Substitutions in an antibody Fv against a DUF5655 domain-containing protein

The starting design was an antibody Fv modelled against a DUF5655 domain-containing protein from unclassified Deltaproteobacteria. All structures and binding effects described here were computed, not measured.

Target sequence: MAKAQLIYYFKDYLNDEHYVLEQKIYKVEDLDKFPDGIKYSLILFDRKSKNKVLMDNHHPKSHHVHVGDKEFEYHFTNEPKLMQDFKKFVYQYMGVKL

Starting design: VH: QVQLVQSGAEVKKPGSSVKVSCKASGGSISFLIISWVRQAPGQGLEWMGWINPMLGKTNYAQKFQGRVIITADESSNTAYMELNSLKSEDTAVYYCAKYGNGEFEYGSYYVRQYGDIWGQGTMVTVSS VL: DIVLTQTPLSLPVSLGDQASISCRSSQSLVDIDGEEDLHWYLQKPGQSPKLLIYKVSNRASGVPDRFSGSGSGTDFTLKISRVEAEDLGVYFCSQETYSPRTTFGAGTKLELK

A model of the two together, with the target as the first chain:
Amino acid sequence: MAKAQLIYYFKDYLNDEHYVLEQKIYKVEDLDKFPDGIKYSLILFDRKSKNKVLMDNHHPKSHHVHVGDKEFEYHFTNEPKLMQDFKKFVYQYMGVKL
Amino acid sequence: QVQLVQSGAEVKKPGSSVKVSCKASGGSISFLIISWVRQAPGQGLEWMGWINPMLGKTNYAQKFQGRVIITADESSNTAYMELNSLKSEDTAVYYCAKYGNGEFEYGSYYVRQYGDIWGQGTMVTVSS
Amino acid sequence: DIVLTQTPLSLPVSLGDQASISCRSSQSLVDIDGEEDLHWYLQKPGQSPKLLIYKVSNRASGVPDRFSGSGSGTDFTLKISRVEAEDLGVYFCSQETYSPRTTFGAGTKLELK
């Protein structure tokens, strides 16, 4: 099992439980699989339409963003920028201001 | 491991304000959700609100809405709780606490959203 | 506004006794995910509260196995199988709702007879 330490977690329900927000960031020691030393999953999920914005990185895929059924590569720099970009994607694609 | 150290005791007059600090060490405050809880002498615990610095989001208990301002300064790694329009009933020990972030155990991750590390407390006395 | 009612407010014991503390919620604590965010803290005199049990029945790190939590819905219990001197103090239950909003019970003072 890869060692991972959860360093940030937040979960919330928005707009009368219409949206589910869940955010996880882990510090990881396996730099061969996770060269930036982190693993994350940031999602805003629409419970009615099943639409979502999801940003994650997992082996063997690297950093990416899902918008609905589409997937794009994401250029990671650091955790504050990751969070800023997540808020932008959520606003742009779902109209939710975090 | 994260530690939270609070500012010293304060004596205030009714109608004034107090700002209590909560300095984190052993981790960046940007990753912490900091909750504020107070305890009047001989009484129970009363939640006041929290801040999520990563999202720039706060949440206040209804009783304190309009009187409390919770902030975080990432450059000093410090959270603050300011309580305005003080009354004698606000005499209490004020605690900051961080929510648990979870841990890896037996190939799974589980998450804690409750106060797992607490500051030492700050006595605020409001008297004429 | 969720209210947590603890009973008893004072619990005199002898060392070695079993102790049982109740926390009753004004409404069900089962959330949309089926989880119950009901927690227990111990506060010793002059100290900050310390977490004992999270999510009804899970012991926090370093908490001895003589502490156990149980319950569901609106009725929750903390048990100490054999009270030791270091267990004396005030026990609080707490709950968290989403957009976390915390409430605490009034506390139960565990003290020697």
């Amino acid at each position: 099992m890869a060692k991972a330490q959860l360093i940030y977690y937040f979960k919330d329900y928005l707009n009368d439980e219409h949206y589910v927000l869940e955010q996880k960031i882990y510090k990881v020691e396996d730099l061969d699989k996770f060269p930036d030393g982190i693993k994350y999953s940031l999602i805003l999920f629409d419970r009615k339409s099943k639409n979502k914005v999801l940003m994650d990185n997992h082996h063997p895929k690297s950093h990416h963003v899902h918008v609905g059924d589409k997937e794009f590569e994401y250029h990671f720099t650091n955790e504050p920028k990751l969070m800023q970009d997540f808020k932008k994607f959520v606003y742009q694609y779902m109209g939710v201001k975090l | 491991q994260v530690q939270l150290v609070q500012s010293g005791a304060e004596v205030k007059k009714p109608g004034s304000s107090v700002k209590v600090s909560c300095k984190a060490s052993g981790g960046s405050i940007s990753f912490l959700i900091i909750s504020w809880v107070r305890q009047a002498p001989g009484q129970g615990l009363e939640w006041m609100g929290w801040i999520n610095p990563m999202l720039g989001k706060t949440n206040y208990a209804q009783k304190f809405q309009g009187r409390v301002i919770i902030t975080a300064d990432e450059s000093s790694n410090t959270a603050y709780m300011e309580l305005n329009s003080l009354k004698s009933e606000d005499t209490a020990v004020y605690y900051c606490a961080k929510y648990g972030n979870g841990e890896f155990e037996y190939g799974s991750y589980y998450v804690r959203q409750y106060g797992d590390i607490w500051g030492q407390g700050t006595m605020v006395t409001v008297s004429s | 506004d969720i209210v947590l009612t603890q009973t008893p407010l004072s619990l005199p014991v002898s060392l070695g006794d079993q102790a049982s503390i109740s926390c009753r919620s004004s409404q069900s604590l089962v959330d949309i995910d089926g989880e119950e965010d009901l927690h227990w803290y111990l506060q010793k005199p002059g100290q900050s509260p310390k977490l004992l049990i999270y999510k009804v029945s899970n012991r926090a790190s370093g908490v001895p196995d003589r502490f156990s939590g149980s319950g569901s819905g609106t009725d929750f219990t903390l048990k100490i199988s054999r009270v030791e001197a270091e267990d004396l103090g005030v026990y609080f239950c707490s709950q968290e709702t989403y957009s976390p909003r915390t409430t605490f019970g009034a506390g139960t003072k565990l003290e020697l007879k």

Numbering is sequential along each chain. The Fv lay across the target's strands and a neighbouring helix. Heavy-chain F31, M54 and L55 spanned both, I33 and W50 covered target F10, and Y109 and V111 met target Y26, L6 and Y9. Light-chain I32, D33, Y98 and S99 gathered around target K11, D12 and Y13. Each mutant was compared with the parent sequence, the best design up to that point.

1. With heavy-chain F to L at position 31 and W to V at position 50, the Fv was predicted to be a far looser partner. F31 had rested on target I7, Y8 and E79, and W50 on target F10. No reliable pose emerged, perhaps because smaller aliphatic groups could not cover the same surface.

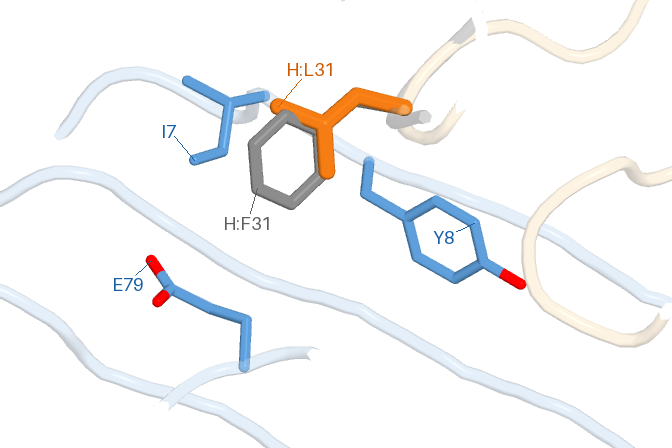
Heavy-chain F to L at position 31 by target I7, Y8 and E79, with the old side chain gray, the new orange and target residues blue. The close-ups each come from a single predicted structure, whose polar contacts are dashed; some don't hold up in repeat predictions, and the text doesn't count them.

2. For heavy-chain N to G at position 52 with light-chain S to G at position 99, the computed result was a large loss in binding. N52 had hydrogen-bonded to target Y8, and S99 to target D12. Glycine offers no side-chain bond, but the mutant's placement was too uncertain to show which loss mattered.

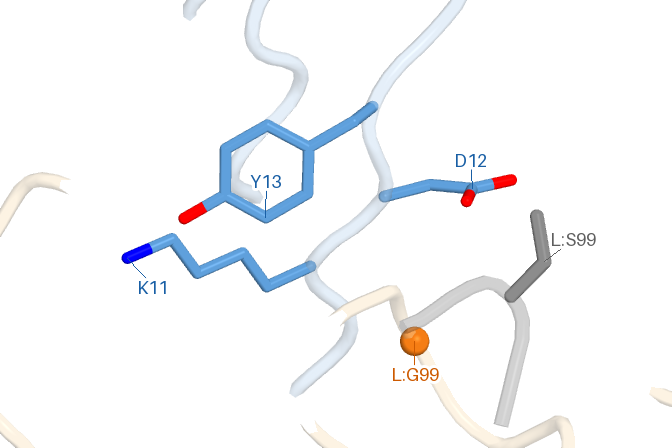
Light-chain S to G at position 99 by target K11, D12 and Y13.

3. Heavy-chain F to I at position 31 and I to M at position 33, with light-chain I to M at position 32, were expected to weaken binding greatly. The isoleucines had lain against target F10 (heavy-chain) and Y13 and R47 (light-chain). Flexible methionines may have fitted less well, although the complex could not be modelled dependably.

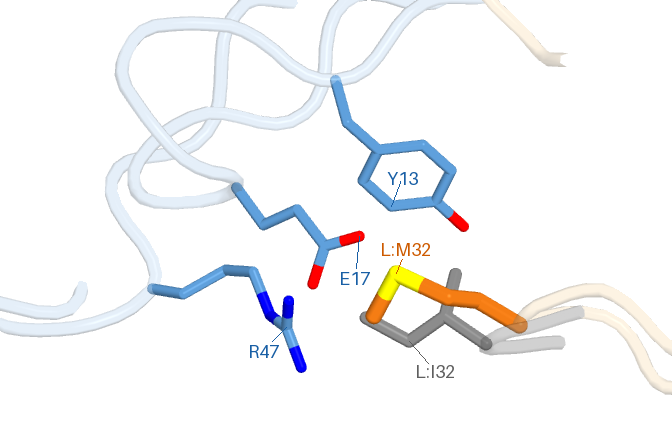
Light-chain I to M at position 32 by target Y13, E17 and R47.

4. With heavy-chain F to W at position 31 and N to T at position 52, predicted binding strength shrank sharply. Tryptophan is bulkier than the ring it replaced, and threonine may be too short for the bond N52 made to target Y8. Without a settled pose, both explanations remained tentative.

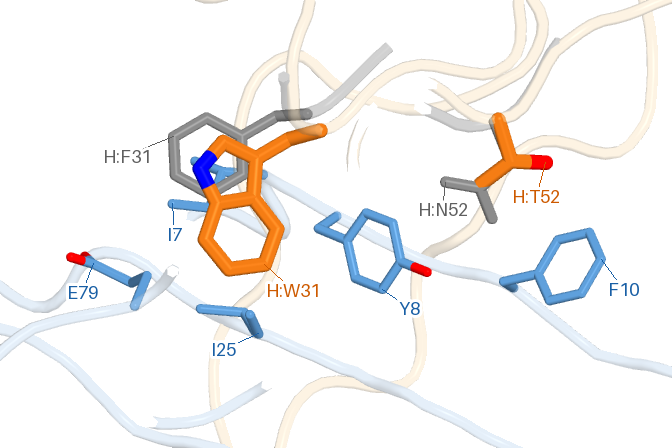
Heavy-chain F to W at position 31 and N to T at 52, laid onto the parent pose by target I7, Y8, F10 and E79.

5. Carrying heavy-chain L to Y at position 55, K to Y at position 57 and G to N at position 107, the modelled complex appeared much less stable. L55 had nestled among target F10, Q23, M83 and K87, while G107 had no lasting contact. Tyrosine could not reproduce the K57 salt bridge to target D12, a possible cost in a mutant whose position remained unresolved.

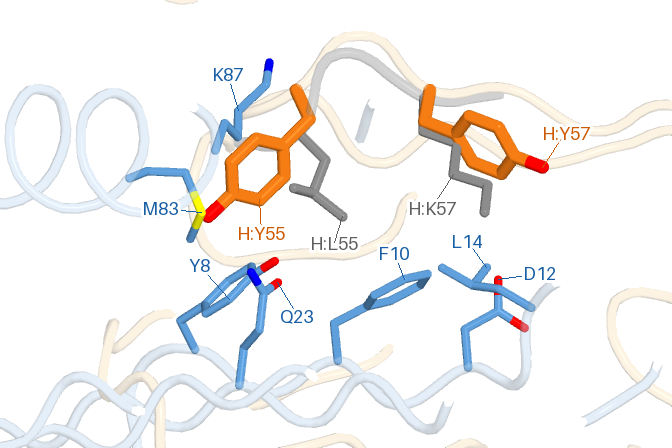
Heavy-chain L to Y at position 55 and K to Y at 57, laid onto the parent pose by target F10, D12, M83 and K87.

6. Heavy-chain L to S at position 55 with G to L at position 107 merited attention for severely impairing predicted binding. No trustworthy pose was found. Serine probably left the space beside target F10 and M83 underfilled, and losing glycine may have strained heavy-chain CDR3.

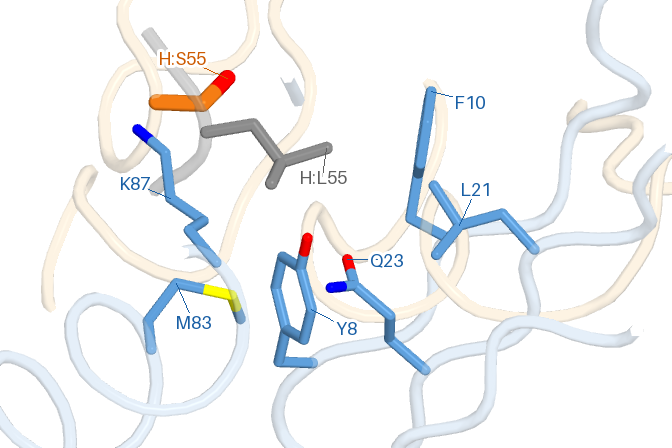
Heavy-chain L to S at position 55, laid onto the parent pose by target F10, Q23, M83 and K87.

7. With heavy-chain S to R at position 30, L to F at position 55 and G to Y at position 102, the Fv was predicted to be a tighter partner. F55 kept leucine's contacts, reached target L21 and L98, and gained a backbone hydrogen bond with target K87, suggesting that the ring filled this site better. R30 newly met target P80, whereas Y102 made no steady contact. All three substitutions were carried forward.

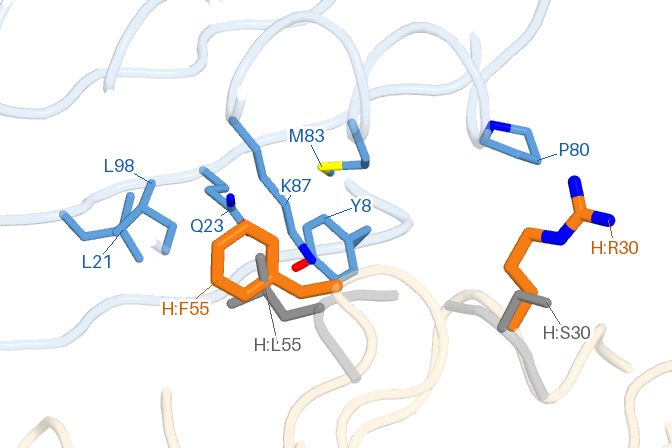
Heavy-chain L to F at position 55 and S to R at 30 by target L21, P80, K87 and L98.

8. For heavy-chain R to L at position 30, F to M at position 31 and M to I at position 54, computed binding fell far below the parent sequence. M54 had lain against target Y8, I25, E79 and M83. Branching near the backbone may have suited that space poorly, but the F31 ring was also gone, and no clear pose separated the effects.

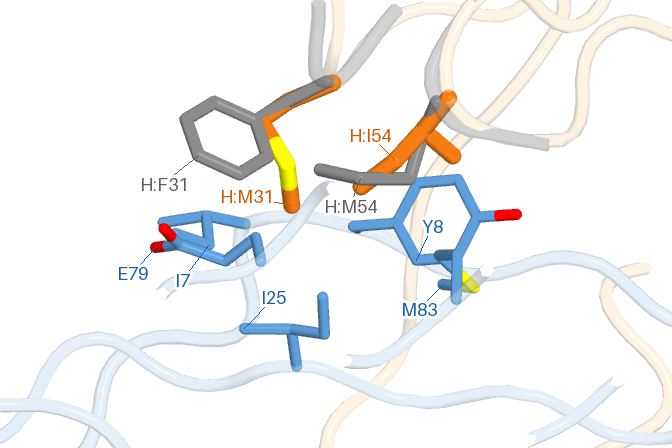
Heavy-chain M to I at position 54 and F to M at 31, laid onto the parent pose by target Y8, I25, E79 and M83.

9. Heavy-chain F to W at position 31, I to A at position 33 and F to Y at position 55 were expected to weaken binding substantially. The mutant could not be placed reliably. Alanine probably uncovered target F10, and tyrosine added a hydroxyl to the largely nonpolar site beside target L21 and M83.

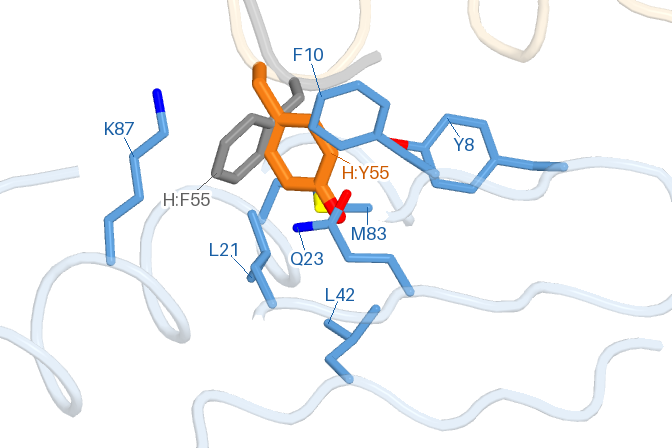
Heavy-chain F to Y at position 55, laid onto the parent pose by target F10, L21, M83 and K87.

10. With heavy-chain R to L at position 30 and V to W at position 111, plus light-chain I to V at position 32, predicted binding strength dropped steeply. V111 had sat against target L6 and Y9, where tryptophan may have lacked room. The other substitutions shortened side chains touching target P80, Y13 and R47. The new contacts were undetermined.

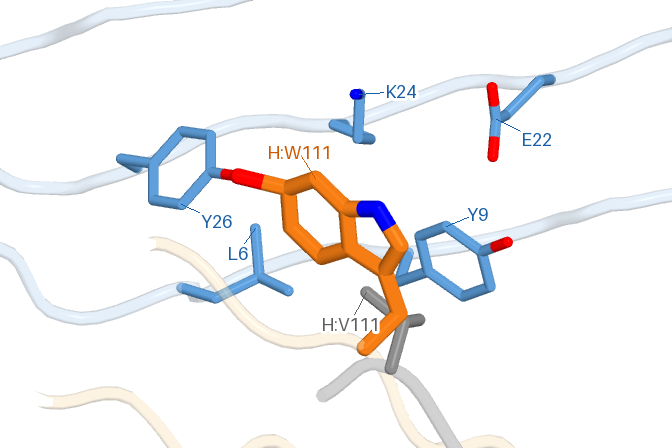
Heavy-chain V to W at position 111 by target L6, Y9 and Y26.

11. Carrying light-chain D to N at position 31 and S to G at position 99, the modelled complex appeared more stable. N31, like the aspartate, only grazed target Y13. G99 gave up the hydrogen bond to target D12, but light-chain R101 formed a salt bridge there and heavy-chain Q113 bonded to the backbone of target K11. These gains apparently outweighed some lost heavy-chain packing, and both substitutions were kept.

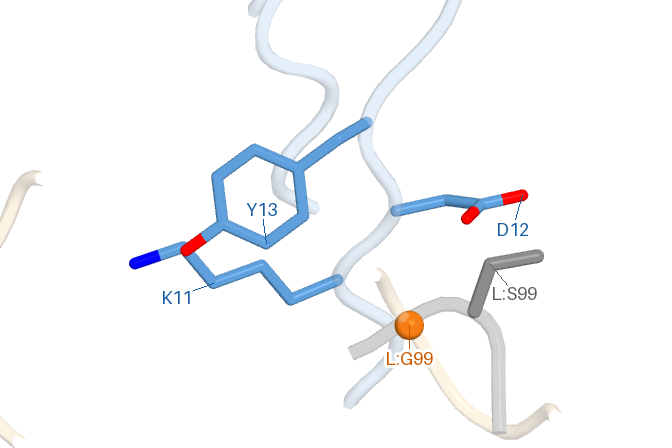
Light-chain S to G at position 99 by target K11, D12 and Y13.

12. Heavy-chain R to A at position 30 and N to H at position 52, with light-chain Y to F at position 98, were notable for greatly impairing predicted binding. R30 had only brushed target P80, and Y98 had touched target E17. Disturbing the N52 bond to target Y8 was a plausible cause, though the pose was indeterminate.

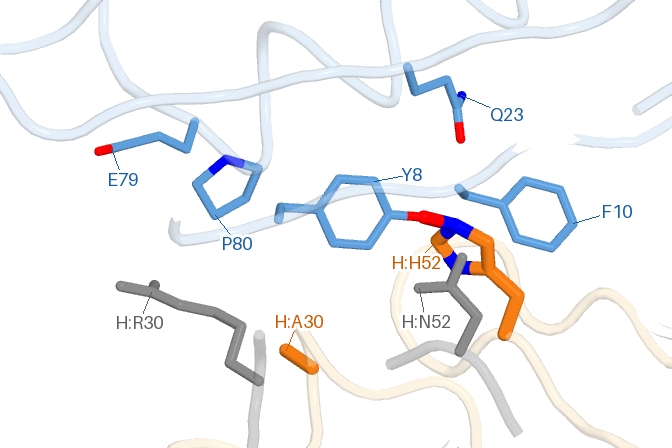
Heavy-chain N to H at position 52 and R to A at 30 by target Y8, F10 and P80.

13. With heavy-chain N to K at position 52 and Y to M at position 102, the Fv was predicted to be a much looser partner. In this parent sequence, Y102 rested on target L6. No dependable arrangement emerged, and long, charged lysine was probably a poor substitute for the compact amide against target Y8.

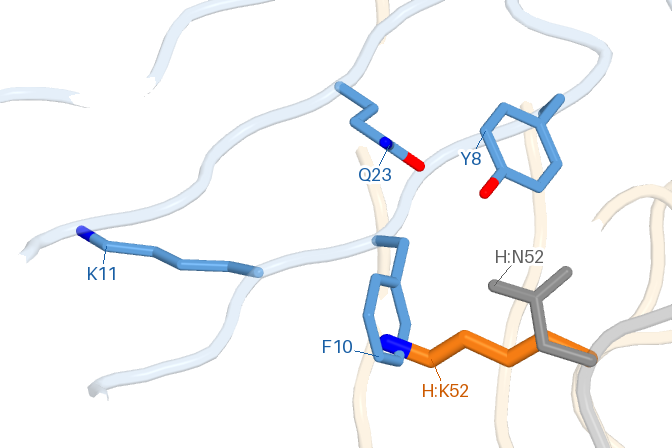
Heavy-chain N to K at position 52, laid onto the parent pose by target Y8, F10 and Q23.

14. For heavy-chain F to Y at position 31 and V to L at position 111, with light-chain G to S at position 99, the computed result was a large loss in binding. Leucine may have crowded target Y9, or serine may have disturbed the new bonds to target K11 and D12. The uncertain pose left the cause open.

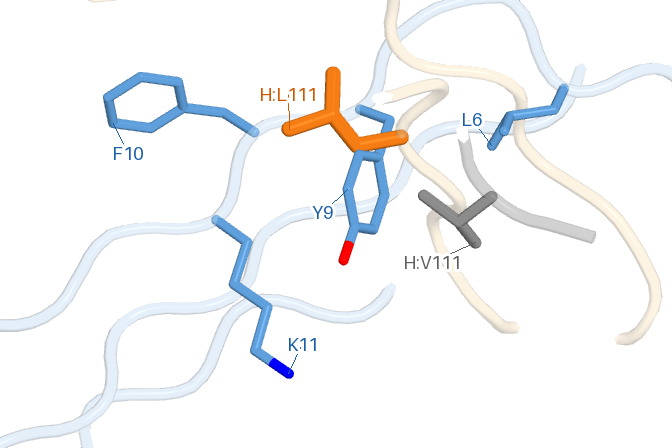
Heavy-chain V to L at position 111, laid onto the parent pose by target L6, Y9 and K11.

15. Heavy-chain R to K at position 30, F to S at position 31 and V to N at position 111 were expected to weaken binding markedly. K30 still skimmed target P80 and N111 still met target Y9, but S31 hardly reached target I7. Heavy-chain M54 and K57 lost contact with target E79 and L98, respectively. Removing the ring may have loosened this side of the interface.

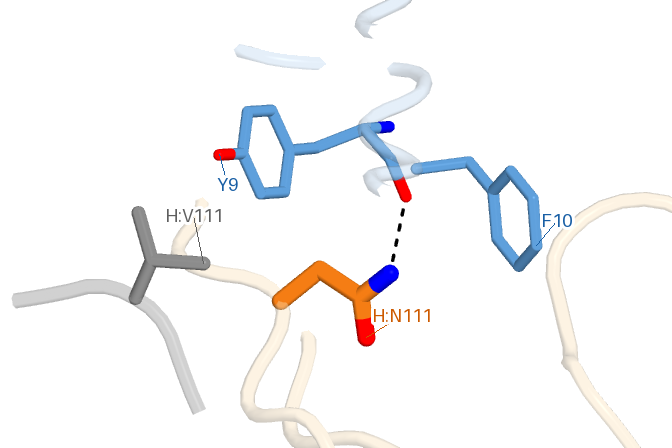
Heavy-chain V to N at position 111 by target Y9 and F10, with the parent laid onto the mutant's pose.

16. With heavy-chain M to L at position 54 and V to S at position 111, predicted binding strength grew. L54 exchanged target I25 for P80 while retaining Y8, E79 and M83, and S111 touched target L6 as well as Y9. Heavy-chain R30, F31 and F55 regained target P80, E79 and F10, respectively, although F55 left target F86. The compact side chains may have allowed closer seating, and both were carried forward.

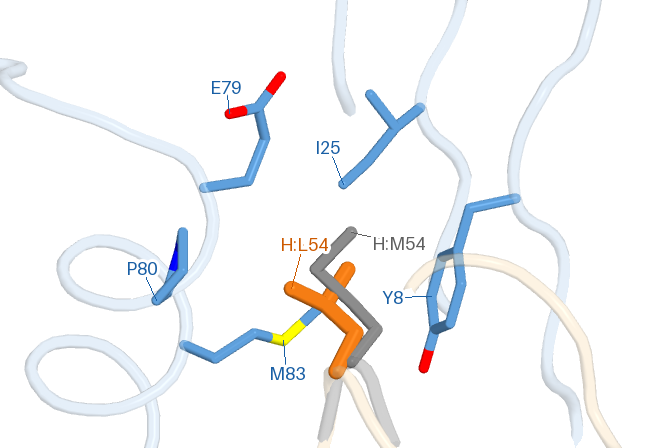
Heavy-chain M to L at position 54 by target Y8, I25, P80 and M83.

17. Carrying heavy-chain F to W at position 31, L to T at position 54 and F to Y at position 55, the modelled complex appeared far less stable. W31 added target I25 and Y55 kept most of its predecessor's contacts, but T54 lost target E79 and P80. Reduced helix coverage or burial of new hydroxyl groups may have been responsible.

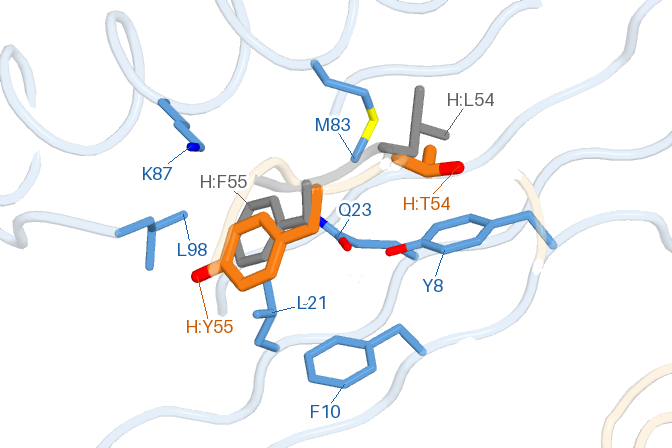
Heavy-chain F to Y at position 55 and L to T at 54 by target Y8, F10, M83 and K87.

18. Heavy-chain R to S at position 30, F to Y at position 31 and L to M at position 54 were of interest for leaving predicted binding about unchanged. S30 lost arginine's salt bridge to target E79, and both S30 and M54 fell away from target P80. Y31 kept the ring's packing and hydrogen-bonded to target E79, perhaps compensating. The parent sequence was retained.

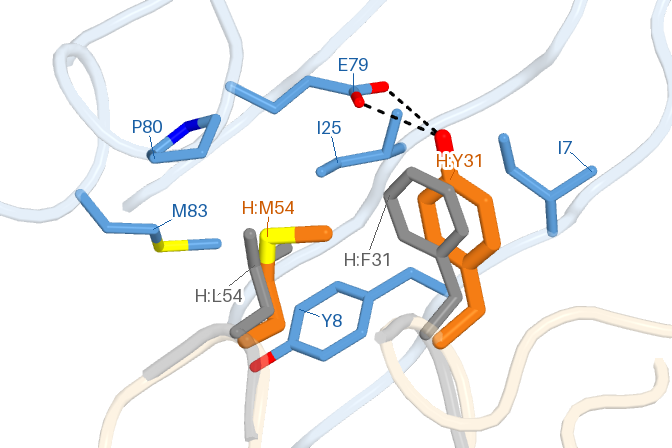
Heavy-chain L to M at position 54 and F to Y at 31 by target Y8, E79, P80 and M83.

The best design was mutant 16, predicted to bind far better than the start. It carried heavy-chain R30, L54, F55, Y102 and S111, with light-chain N31 and G99.

Final design: VH: QVQLVQSGAEVKKPGSSVKVSCKASGGSIRFLIISWVRQAPGQGLEWMGWINPLFGKTNYAQKFQGRVIITADESSNTAYMELNSLKSEDTAVYYCAKYGNYEFEYGSYYSRQYGDIWGQGTMVTVSS VL: DIVLTQTPLSLPVSLGDQASISCRSSQSLVNIDGEEDLHWYLQKPGQSPKLLIYKVSNRASGVPDRFSGSGSGTDFTLKISRVEAEDLGVYFCSQETYGPRTTFGAGTKLELK

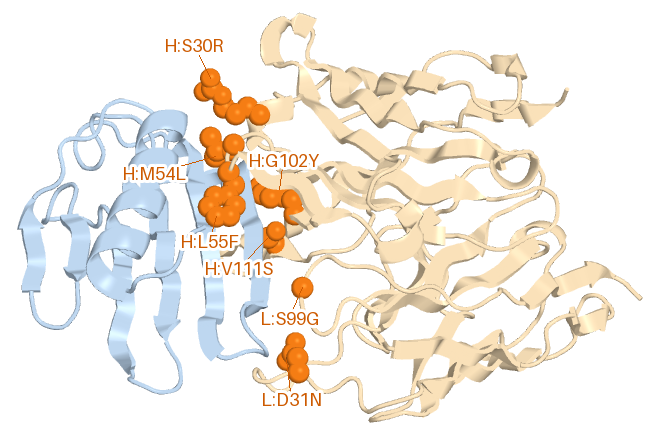
The final complex, with the target pale blue, the Fv pale orange and side chains differing from the start as orange spheres.

No substitution was tested alone, so individual preferences remained inferences. The predictions favored nonpolar coverage of the target's strands and helix: heavy-chain F or possibly Y at position 31 over target I7, Y8 and E79, L or M at position 54 by target M83, and F at position 55 between target F10, L21 and K87. Heavy-chain I33 and W50 covered target F10, N52 bonded to target Y8, and a small residue suited position 111 beside target Y9.

Charge pairing bordered this core, with light-chain D33 against target K11, R101 against target D12, and the apparently replaceable heavy-chain R30 against target E79. Light-chain G99 accompanied the R101 pairing. The predictions disfavored mutants that replaced heavy-chain N52, put tryptophan or a nonaromatic residue at heavy-chain position 31, added a hydroxyl at position 55, or enlarged position 111.